# Mutating a nanobody against a Clostridium DUF5678 domain-containing protein

Target, a DUF5678 domain-containing protein from Clostridium: MLWNEVRKTYPNKWIVFDSLKQHEEDNKLIIEDVAIIEVFDDINDAFKCYRMLHRKDKTRELSFGNTKEELLVYENERIGLIR

Starting nanobody, numbered sequentially rather than by an antibody scheme: QVQLQESGGGLVQAGGSLRLSCAASGNLSLIIAMGWYRQAPGKERELVASITDEGSTNYADSVKGRFTISRDNAKNTVYLQMNSLKPEDTAVYYCAAEKISGPAFSWRRRNTYLYWGQGTQVTVSS

Co-folded model of the target and the binder:
Amino acid sequence: MLWNEVRKTYPNKWIVFDSLKQHEEDNKLIIEDVAIIEVFDDINDAFKCYRMLHRKDKTRELSFGNTKEELLVYENERIGLIR
Amino acid sequence: QVQLQESGGGLVQAGGSLRLSCAASGNLSLIIAMGWYRQAPGKERELVASITDEGSTNYADSVKGRFTISRDNAKNTVYLQMNSLKPEDTAVYYCAAEKISGPAFSWRRRNTYLYWGQGTQVTVSS
Repeated sequence: MLWNEVRKTYPNKWIVFDSLKQHEEDNKLIIEDVAIIEVFDDINDAFKCYRMLHRKDKTRELSFGNTKEELLVYENERIGLIR
Repeated sequence: QVQLQESGGGLVQAGGSLRLSCAASGNLSLIIAMGWYRQAPGKERELVASITDEGSTNYADSVKGRFTISRDNAKNTVYLQMNSLKPEDTAVYYCAAEKISGPAFSWRRRNTYLYWGQGTQVTVSS
């Protein structure tokens, strides 16, 4: 499902999804096509769902983001407290 | 949105022990890890120890076996038990919390924010 169609279908929602098609532009990853897993109103619930699924299969390219964004974009890998 | 308050720093003789505490307050949802950094004069800030919201721990090689990080979820507080202290452990110790701040794409590409405490001085005399 193309990101534009997701935005029209689920306005202002947090989406947990698999990325089906993406590209890099200016050192950012842009999501184009997704397989929706679940839809939430609240980032906390989306994060809990995402984290649970990631524990089950760490090789899966799971993501979550908000449909308020015209383009779903994320930064390069960040160094933080978790290794 | 997240306030971190350190306590427990001070002056101690080499071989001694200290226990640092870091109490978190404010909007604590989406915090995925807390931990301790330290910075000695003229050096870069370095990760000392961290603990995830699931209880997994990580330590710098220089402190393994001497330092222990733990968490009391009821008090939203993390502790750093520092044993067998050396003069090389002298630094300002900063509590940090990592909070999800936006989209996340695979675990390695996540939008997070690091919140910092004011720091507490630890001085180990020879």

All structures and binding changes here were predicted by a computational model, not measured.

## A33V/R108L/L114A

The starting nanobody was the first template, meaning the best design so far. Its A33 lay against target L81 and I82, R108 against target E77, and L114 against target L81.

When assessed, the mutant was predicted to underperform the template. It could not be placed reliably on the target. Altering both neighbours of target L81 may have spoiled a hydrophobic fit, though R108L could also have mattered.

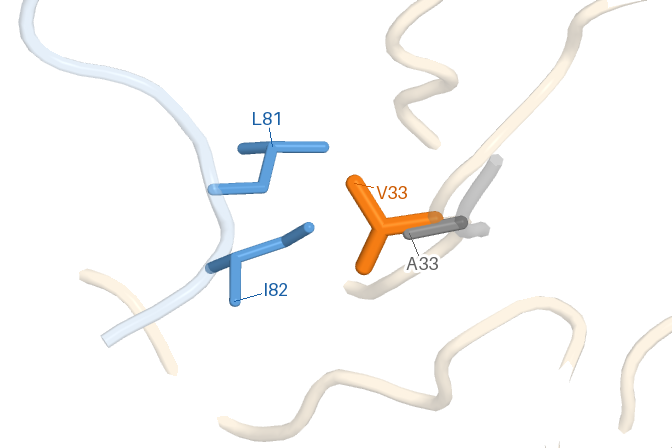
A33V beside target L81 and I82, with the old side chain gray, the new one orange and target residues blue. Only one of the repeated predictions is pictured each time, with dashes for its possible hydrogen bonds; the text counts only contacts that most of the models share.

## P103L/S106L/N111F

In CDR3, binder P103 rested on target G65, S106 hydrogen-bonded through its backbone to target Y50 and L62, and N111 grazed target V73, Y74 and E75.

The computed result was much weaker binding, with no dependable binding geometry. The larger hydrophobic side chains may have crowded a loop that approached the target closely.

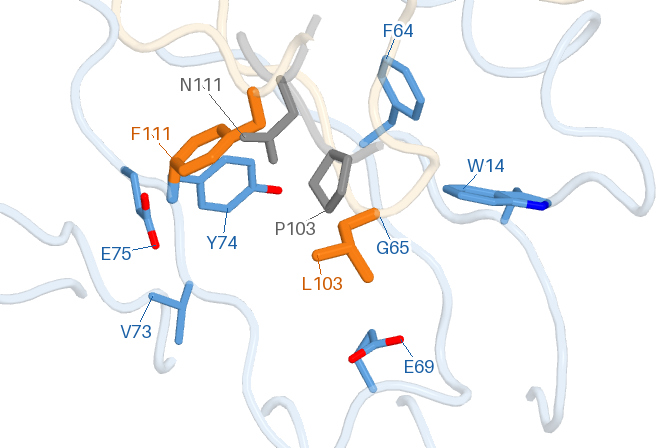
P103L and N111F near target F64, G65, V73, Y74 and E75.

## I32Y/G102L/F105H

Binder I32, in CDR1, contacted target F47 and I82. In CDR3, G102 brushed target F64, while F105 met target I31, S63 and Y74.

Introducing these mutations sharply lowered predicted affinity and left the pose uncertain. Added polarity at 32 and 105, or lost flexibility at 102, could have been responsible.

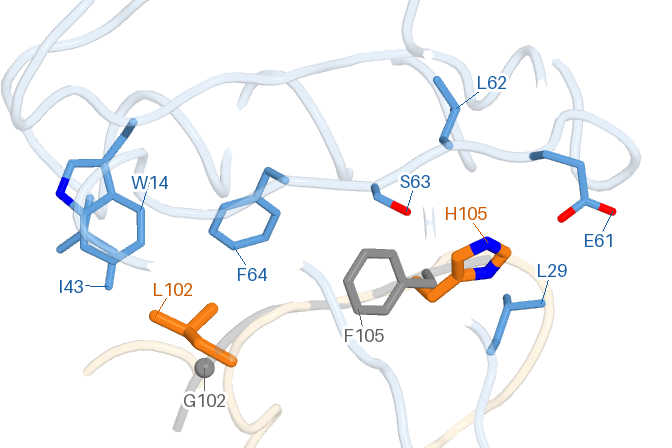
F105H and G102L near target L29, L62, S63 and F64.

## P103G/F105V/N111M

Binder P103 sat against target G65, F105 against target I31, S63 and Y74, and N111 at the edge of target V73 to E75.

These mutations left the nanobody a stronger predicted binder, and it became the template. G103 only skimmed the target, V105 contacted target L29, S63 and Y74, and M111 also reached Y74. Binder R110 gained a backbone hydrogen bond to target R78, while W107 lost target H54. A slimmer, more flexible loop may have settled better, but no single mutation could be credited.

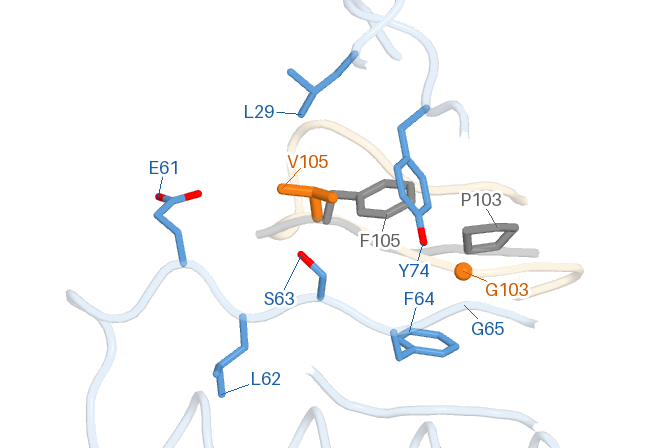
F105V and P103G near target L29, S63, F64, G65 and Y74.

## E54V

Binder E54, in CDR2, lay against target R51 and R55 and formed salt bridges with both.

On assessment, the mutant was predicted to underperform the template. V54 found no stable partner, and CDR3 lost contacts with target L29, L62 and R78. In this pose, valine apparently offered nothing to replace the charge pairing.

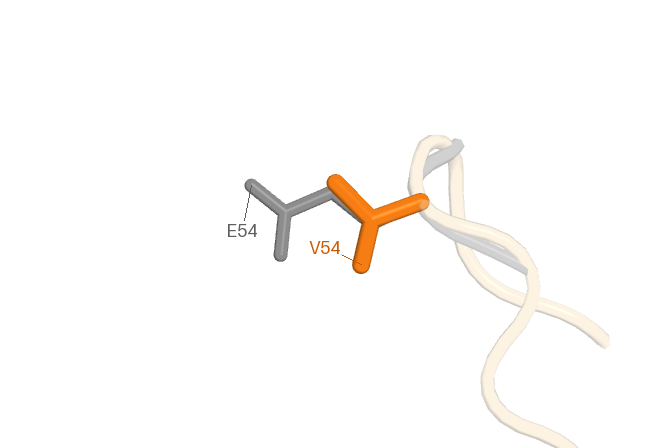
E54V, with the old binder overlaid on the new pose and no target residue near enough to draw.

## S29G/R110K/L114F

Binder S29, in CDR1, lightly touched target N44. R110 contacted target R78 and I82, with a backbone hydrogen bond to R78, and L114 adjoined target L81.

Far weaker binding was computed, and no trustworthy pose emerged. Lysine preserves charge but lacks arginine's flat guanidinium group, and phenylalanine is bulkier than leucine, so even these conservative swaps may have disturbed the fit.

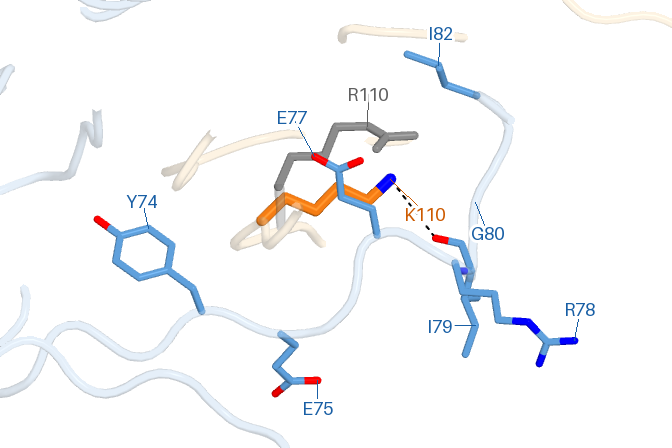
R110K near target E77, R78, I79 and I82.

## A104G/M111N/Y113P

Binder A104 rested on target F64 and shared a backbone hydrogen bond with it. M111 contacted target Y74, and Y113 had no lasting target contact.

Introducing the mutations raised predicted affinity, making this mutant the template. The pose shifted: G104 only grazed the target, G103 took over the backbone bond to target F64, and neither N111 nor P113 made steady contact. Binder S29 gained a hydrogen bond to target N44, and E54 exchanged its salt bridges for a hydrogen bond to target H54. The gain probably reflected a reshaped loop rather than contacts from the new side chains.

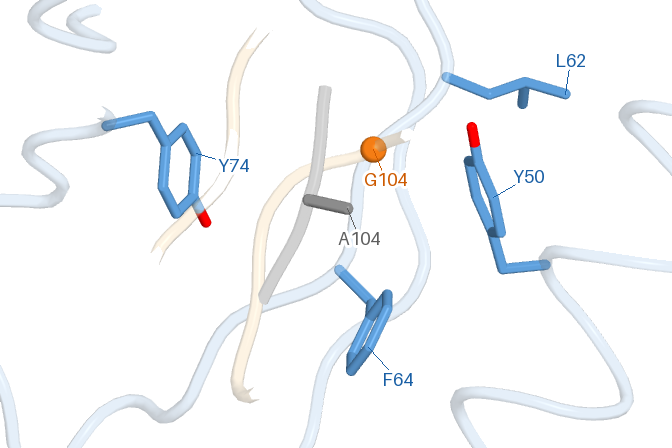
A104G near target Y50, L62, F64 and Y74.

## E54V on the shifted template

Binder E54 now hydrogen-bonded to target H54 and leaned on target R55.

This time E54V left the nanobody a stronger predicted binder, and it was carried forward. V54 nestled against target H54 and R55, and its backbone hydrogen-bonded to target K58. Binder D53 switched its salt bridge from target R51 to R55, L30 gained target F64, and I100 lost target F47. Binder R71 also came near the like-charged target R55.

With no salt bridges left to lose at 54, nonpolar contact was plausibly the better use of the position. A rejected mutation can merit retesting after a pose changes.

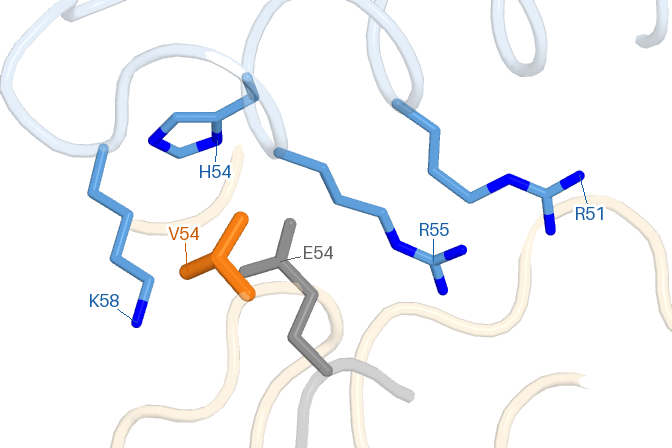
E54V near target R51, H54, R55 and K58.

## G104W/W107I/R109K

Binder G104 skimmed target Y50, L62 and S63. W107, which began beside the target's helix, by now lay among target E24, N27 to L29 and Y74 to N76. R109 formed a salt bridge with target E69 and a hydrogen bond to the target V73 backbone.

Assessed against the template, the mutant was predicted to do far worse, with no reliable pose. Shrinking the broad ring at 107 was one plausible cause, alongside crowding at 104 and the loss of arginine.

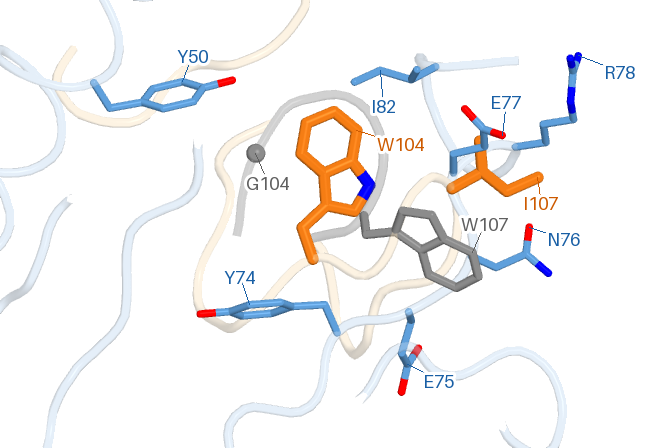
W107I and G104W, overlaid on the template pose near target Y50, Y74, E75 and N76.

## R109H

Here binder R109, the partner of target E69 and the V73 backbone, was changed alone.

The computation gave much weaker binding and no credible placement. Histidine is shorter and mostly uncharged at neutral pH, so it probably could not sustain arginine's salt bridge and hydrogen bond.

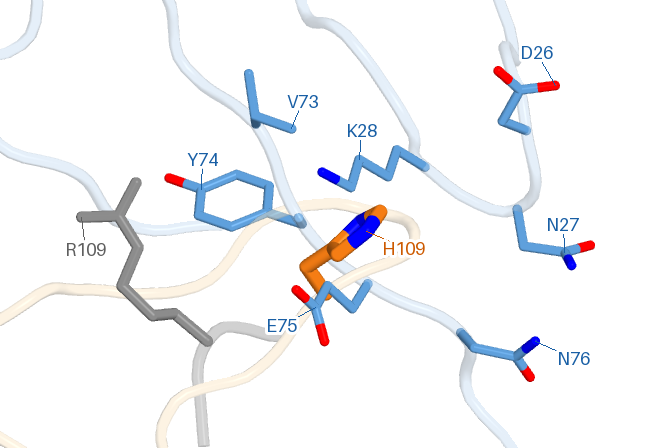
R109H, overlaid on the template pose near target N27, V73, Y74 and E75.

## I100L/S101T/R108S

Binder I100 contacted target F64, and S101 brushed target W14, I43 and F64. R108 paired backbones with target E75, hydrogen-bonded to the backbones of target E77 and I79, and lay on target I82.

Introducing these mutations greatly lowered predicted affinity, and the pose was unresolved. Serine likely lacked the reach to replace arginine, although the subtler changes were not tested separately.

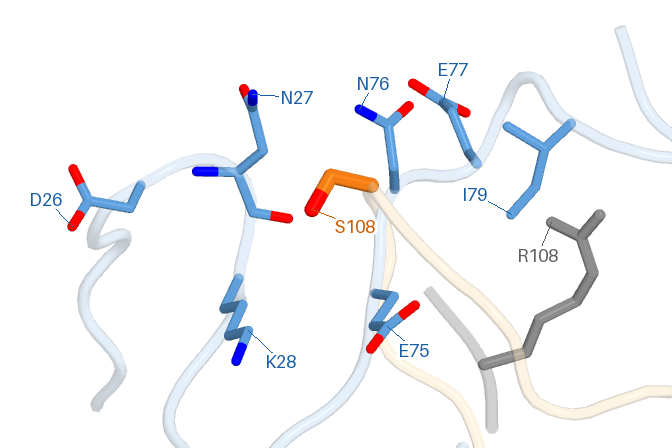
R108S, overlaid on the template pose near target E75, E77 and I79.

## D53E/W107Y/P113K

Binder D53 contacted target R51 and held target R55 through a salt bridge and a backbone hydrogen bond. W107 occupied its site around target L29 and Y74, while P113 had no steady partner.

The mutations left a much weaker predicted binder in a shifted pose. E53 touched target F47 and R51 and kept the backbone bond, but lost the salt bridge. Y107 moved to target Q22, E61 and L62, and K113 found no partner. Keeping a charge or an aromatic ring apparently did not preserve the fit.

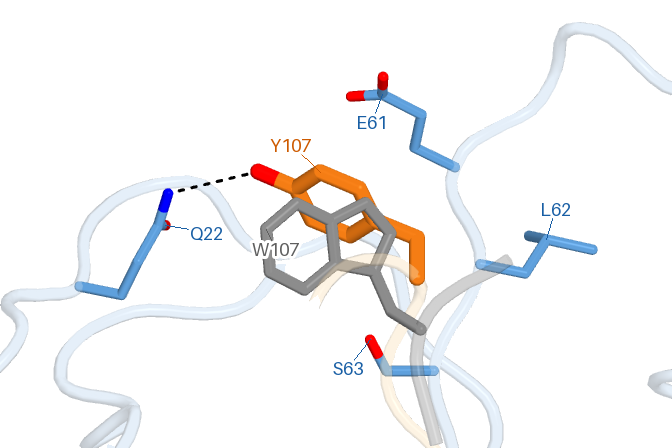
W107Y near target Q22, E61 and L62, with the old binder overlaid on the new pose.

## L30V

Binder L30, in CDR1, sat in a hydrophobic patch formed by target I43, F47 and F64.

The assessment predicted that L30V would underperform the template. V30 kept target I43 and F47 but lost F64, and binder R109 lost its bond to the target V73 backbone. Valine was probably too short to span the patch.

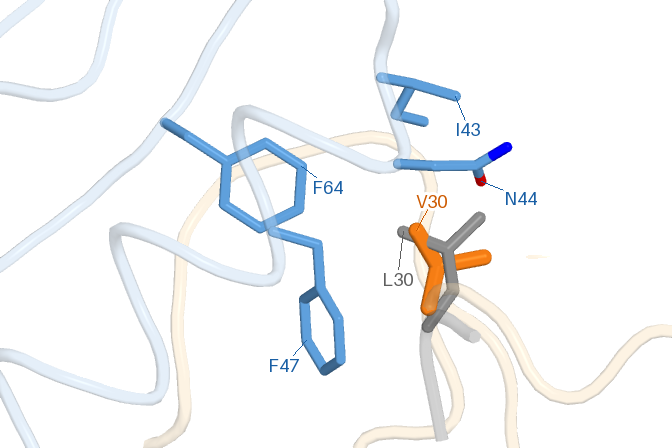
L30V beside target I43, N44, F47 and F64.

## S50R/E98D/R108T

Binder S50 in CDR2 and E98 in CDR3 each contacted target L81 and hydrogen-bonded to its backbone. R108 gripped the target's E75 to I82 stretch.

Computed binding was far weaker. R50 formed a salt bridge with target E77, but D98 sat near that same negative charge, and neither held L81. T108 touched target E77 and kept only the backbone pairing with E75 among its bonds. Binder I32 and A33 lost their contacts with the target's tail. The new salt bridge seemingly could not repay releasing L81 and I82.

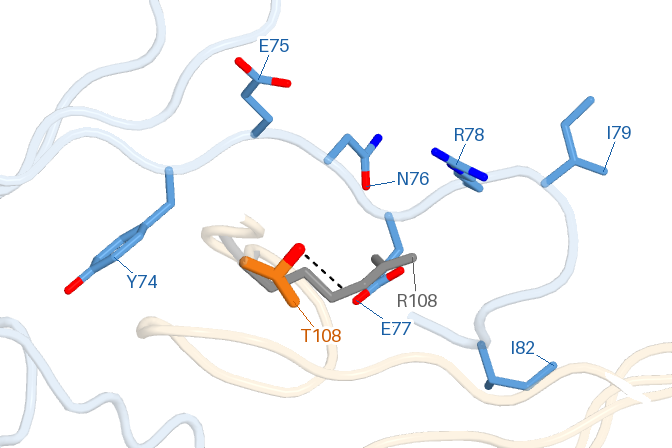
R108T near target E75, E77, I79 and I82.

## G103K

Binder G103 shared a backbone hydrogen bond with target F64.

Introducing lysine steeply lowered predicted affinity and shifted the pose. K103 only brushed target W14, F64, G65 and Y74, while binder V105 took over the backbone bond. Binder S29, L30 and L47 lost contacts with target N44, F64 and R83, respectively. The template's loop probably relied on glycine's small size or backbone freedom.

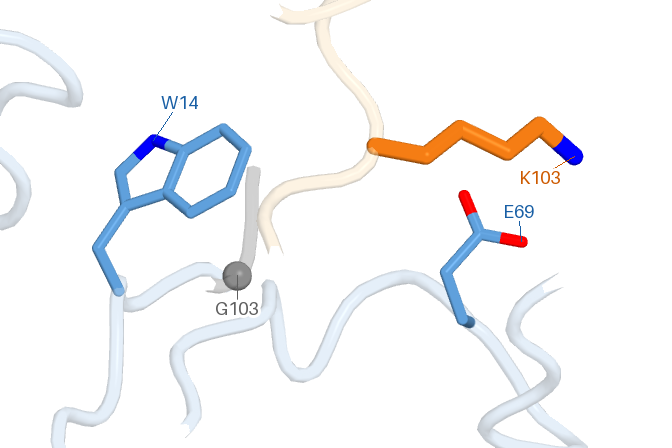
G103K near target W14 and E69, with the old binder overlaid on the new pose.

## G103H/S106D/R109N

Binder G103 bonded to the target F64 backbone, S106 hydrogen-bonded to target E61, and R109 engaged target E69 and V73.

These mutations left a far weaker predicted binder with no dependable pose. Aspartate at 106 might have repelled target E61, and the other mutations replaced residues already sensitive to single changes.

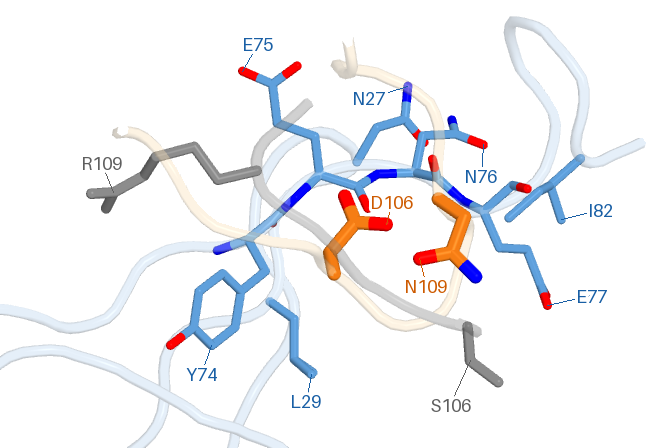
S106D and R109N, overlaid on the template pose near target N27, L29, Y74 and E75.

## D53E/E98R/R110P

Binder D53 engaged target R51 and R55, E98 bonded to the target L81 backbone, and R110 now rested on target I79.

When assessed, the mutant was predicted to fall far short of the template and could not be positioned reliably. Charge reversal at 98 or proline's backbone constraint at 110 may have outweighed the milder change at 53.

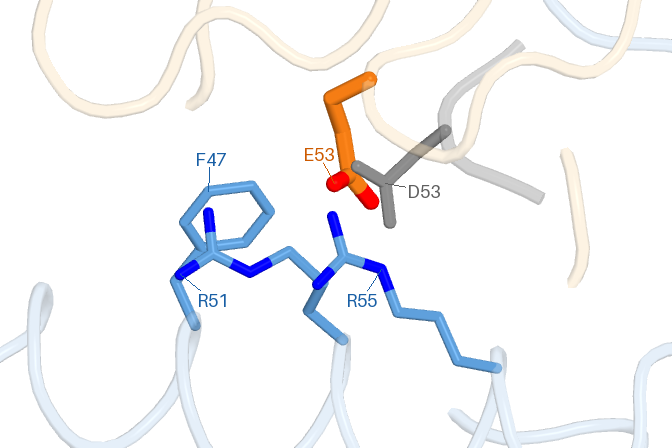
D53E near target F47, R51 and R55.

## A97I/I100S/L114F

Binder A97 grazed target L81, L114 lay against it, and I100 contacted target F64.

Much weaker binding was computed. I97 and F114 kept similar contacts with target L81, while S100 met target F47 instead of F64. Binder I32 gained target F47, but L30 lost F64 and D53 lost its salt bridge. Uncovering target F64 may have contributed, though the added bulk near L81 could not be excluded.

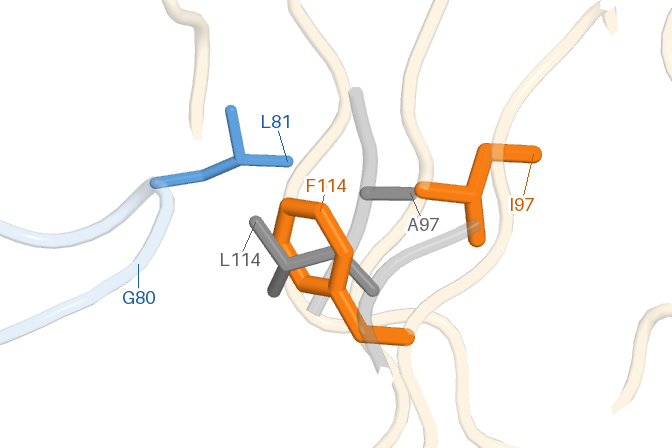
L114F and A97I beside target G80 and L81.

## W107N

Binder W107 spread across target E24, N27 to L29 and Y74 to N76.

Introducing asparagine alone greatly lowered predicted affinity and left no convincing pose. Together with the isoleucine and tyrosine mutants, this suggested that the site needed tryptophan's large, flat surface.

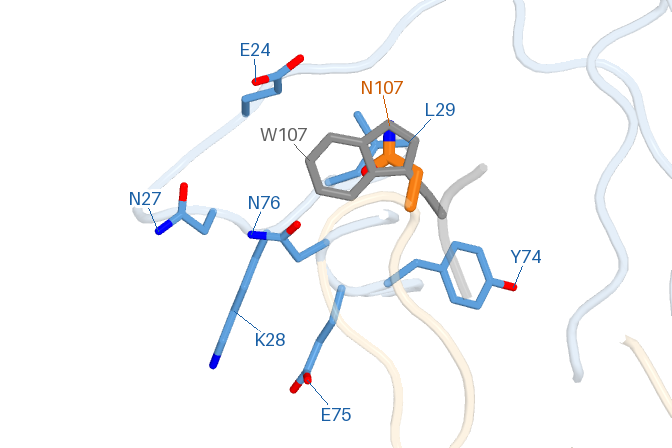
W107N, overlaid on the template pose near target E24, K28, L29 and Y74.

## What the predictions favor

The best design carried E54V/P103G/A104G/F105V/Y113P, with position 111 back at asparagine. It was predicted to bind far better than the start, although its modelled interface was only moderately confident.

Final sequence: QVQLQESGGGLVQAGGSLRLSCAASGNLSLIIAMGWYRQAPGKERELVASITDVGSTNYADSVKGRFTISRDNAKNTVYLQMNSLKPEDTAVYYCAAEKISGGGVSWRRRNTPLYWGQGTQVTVSS

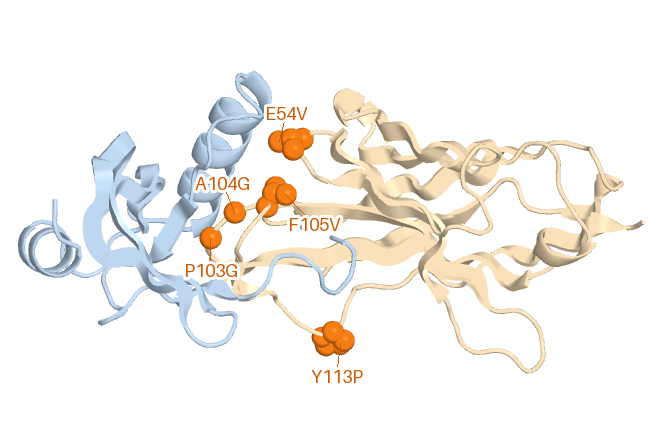
The final complex, with the target pale blue, the binder pale orange and side chains that differ from the start as orange spheres.

The predictions favored a flexible CDR3, with glycine at 103 and 104 and a compact valine at 105, leading into W107, R108 and R109. Single mutations supported glycine at 103, tryptophan at 107 near target L29 and Y74, and arginine at 109 opposite target E69. Support for the others came only from combined mutations.

Hydrophobic coverage also appeared to matter. Binder L30 spanned target I43, F47 and F64, with I100 also on F64. Binder I32, A33, Y37 and L114 covered target L81 or I82, while S50 and E98 supplied hydrogen bonds to the L81 backbone. At the target's helix, the model favored aspartate at 53 opposite R55, and valine at 54 only once the pose had shifted.

The predictions argued against adding bulk at 103 and 104, shortening 30 or 107 to 109, and trading the hold on target L81 for a new salt bridge.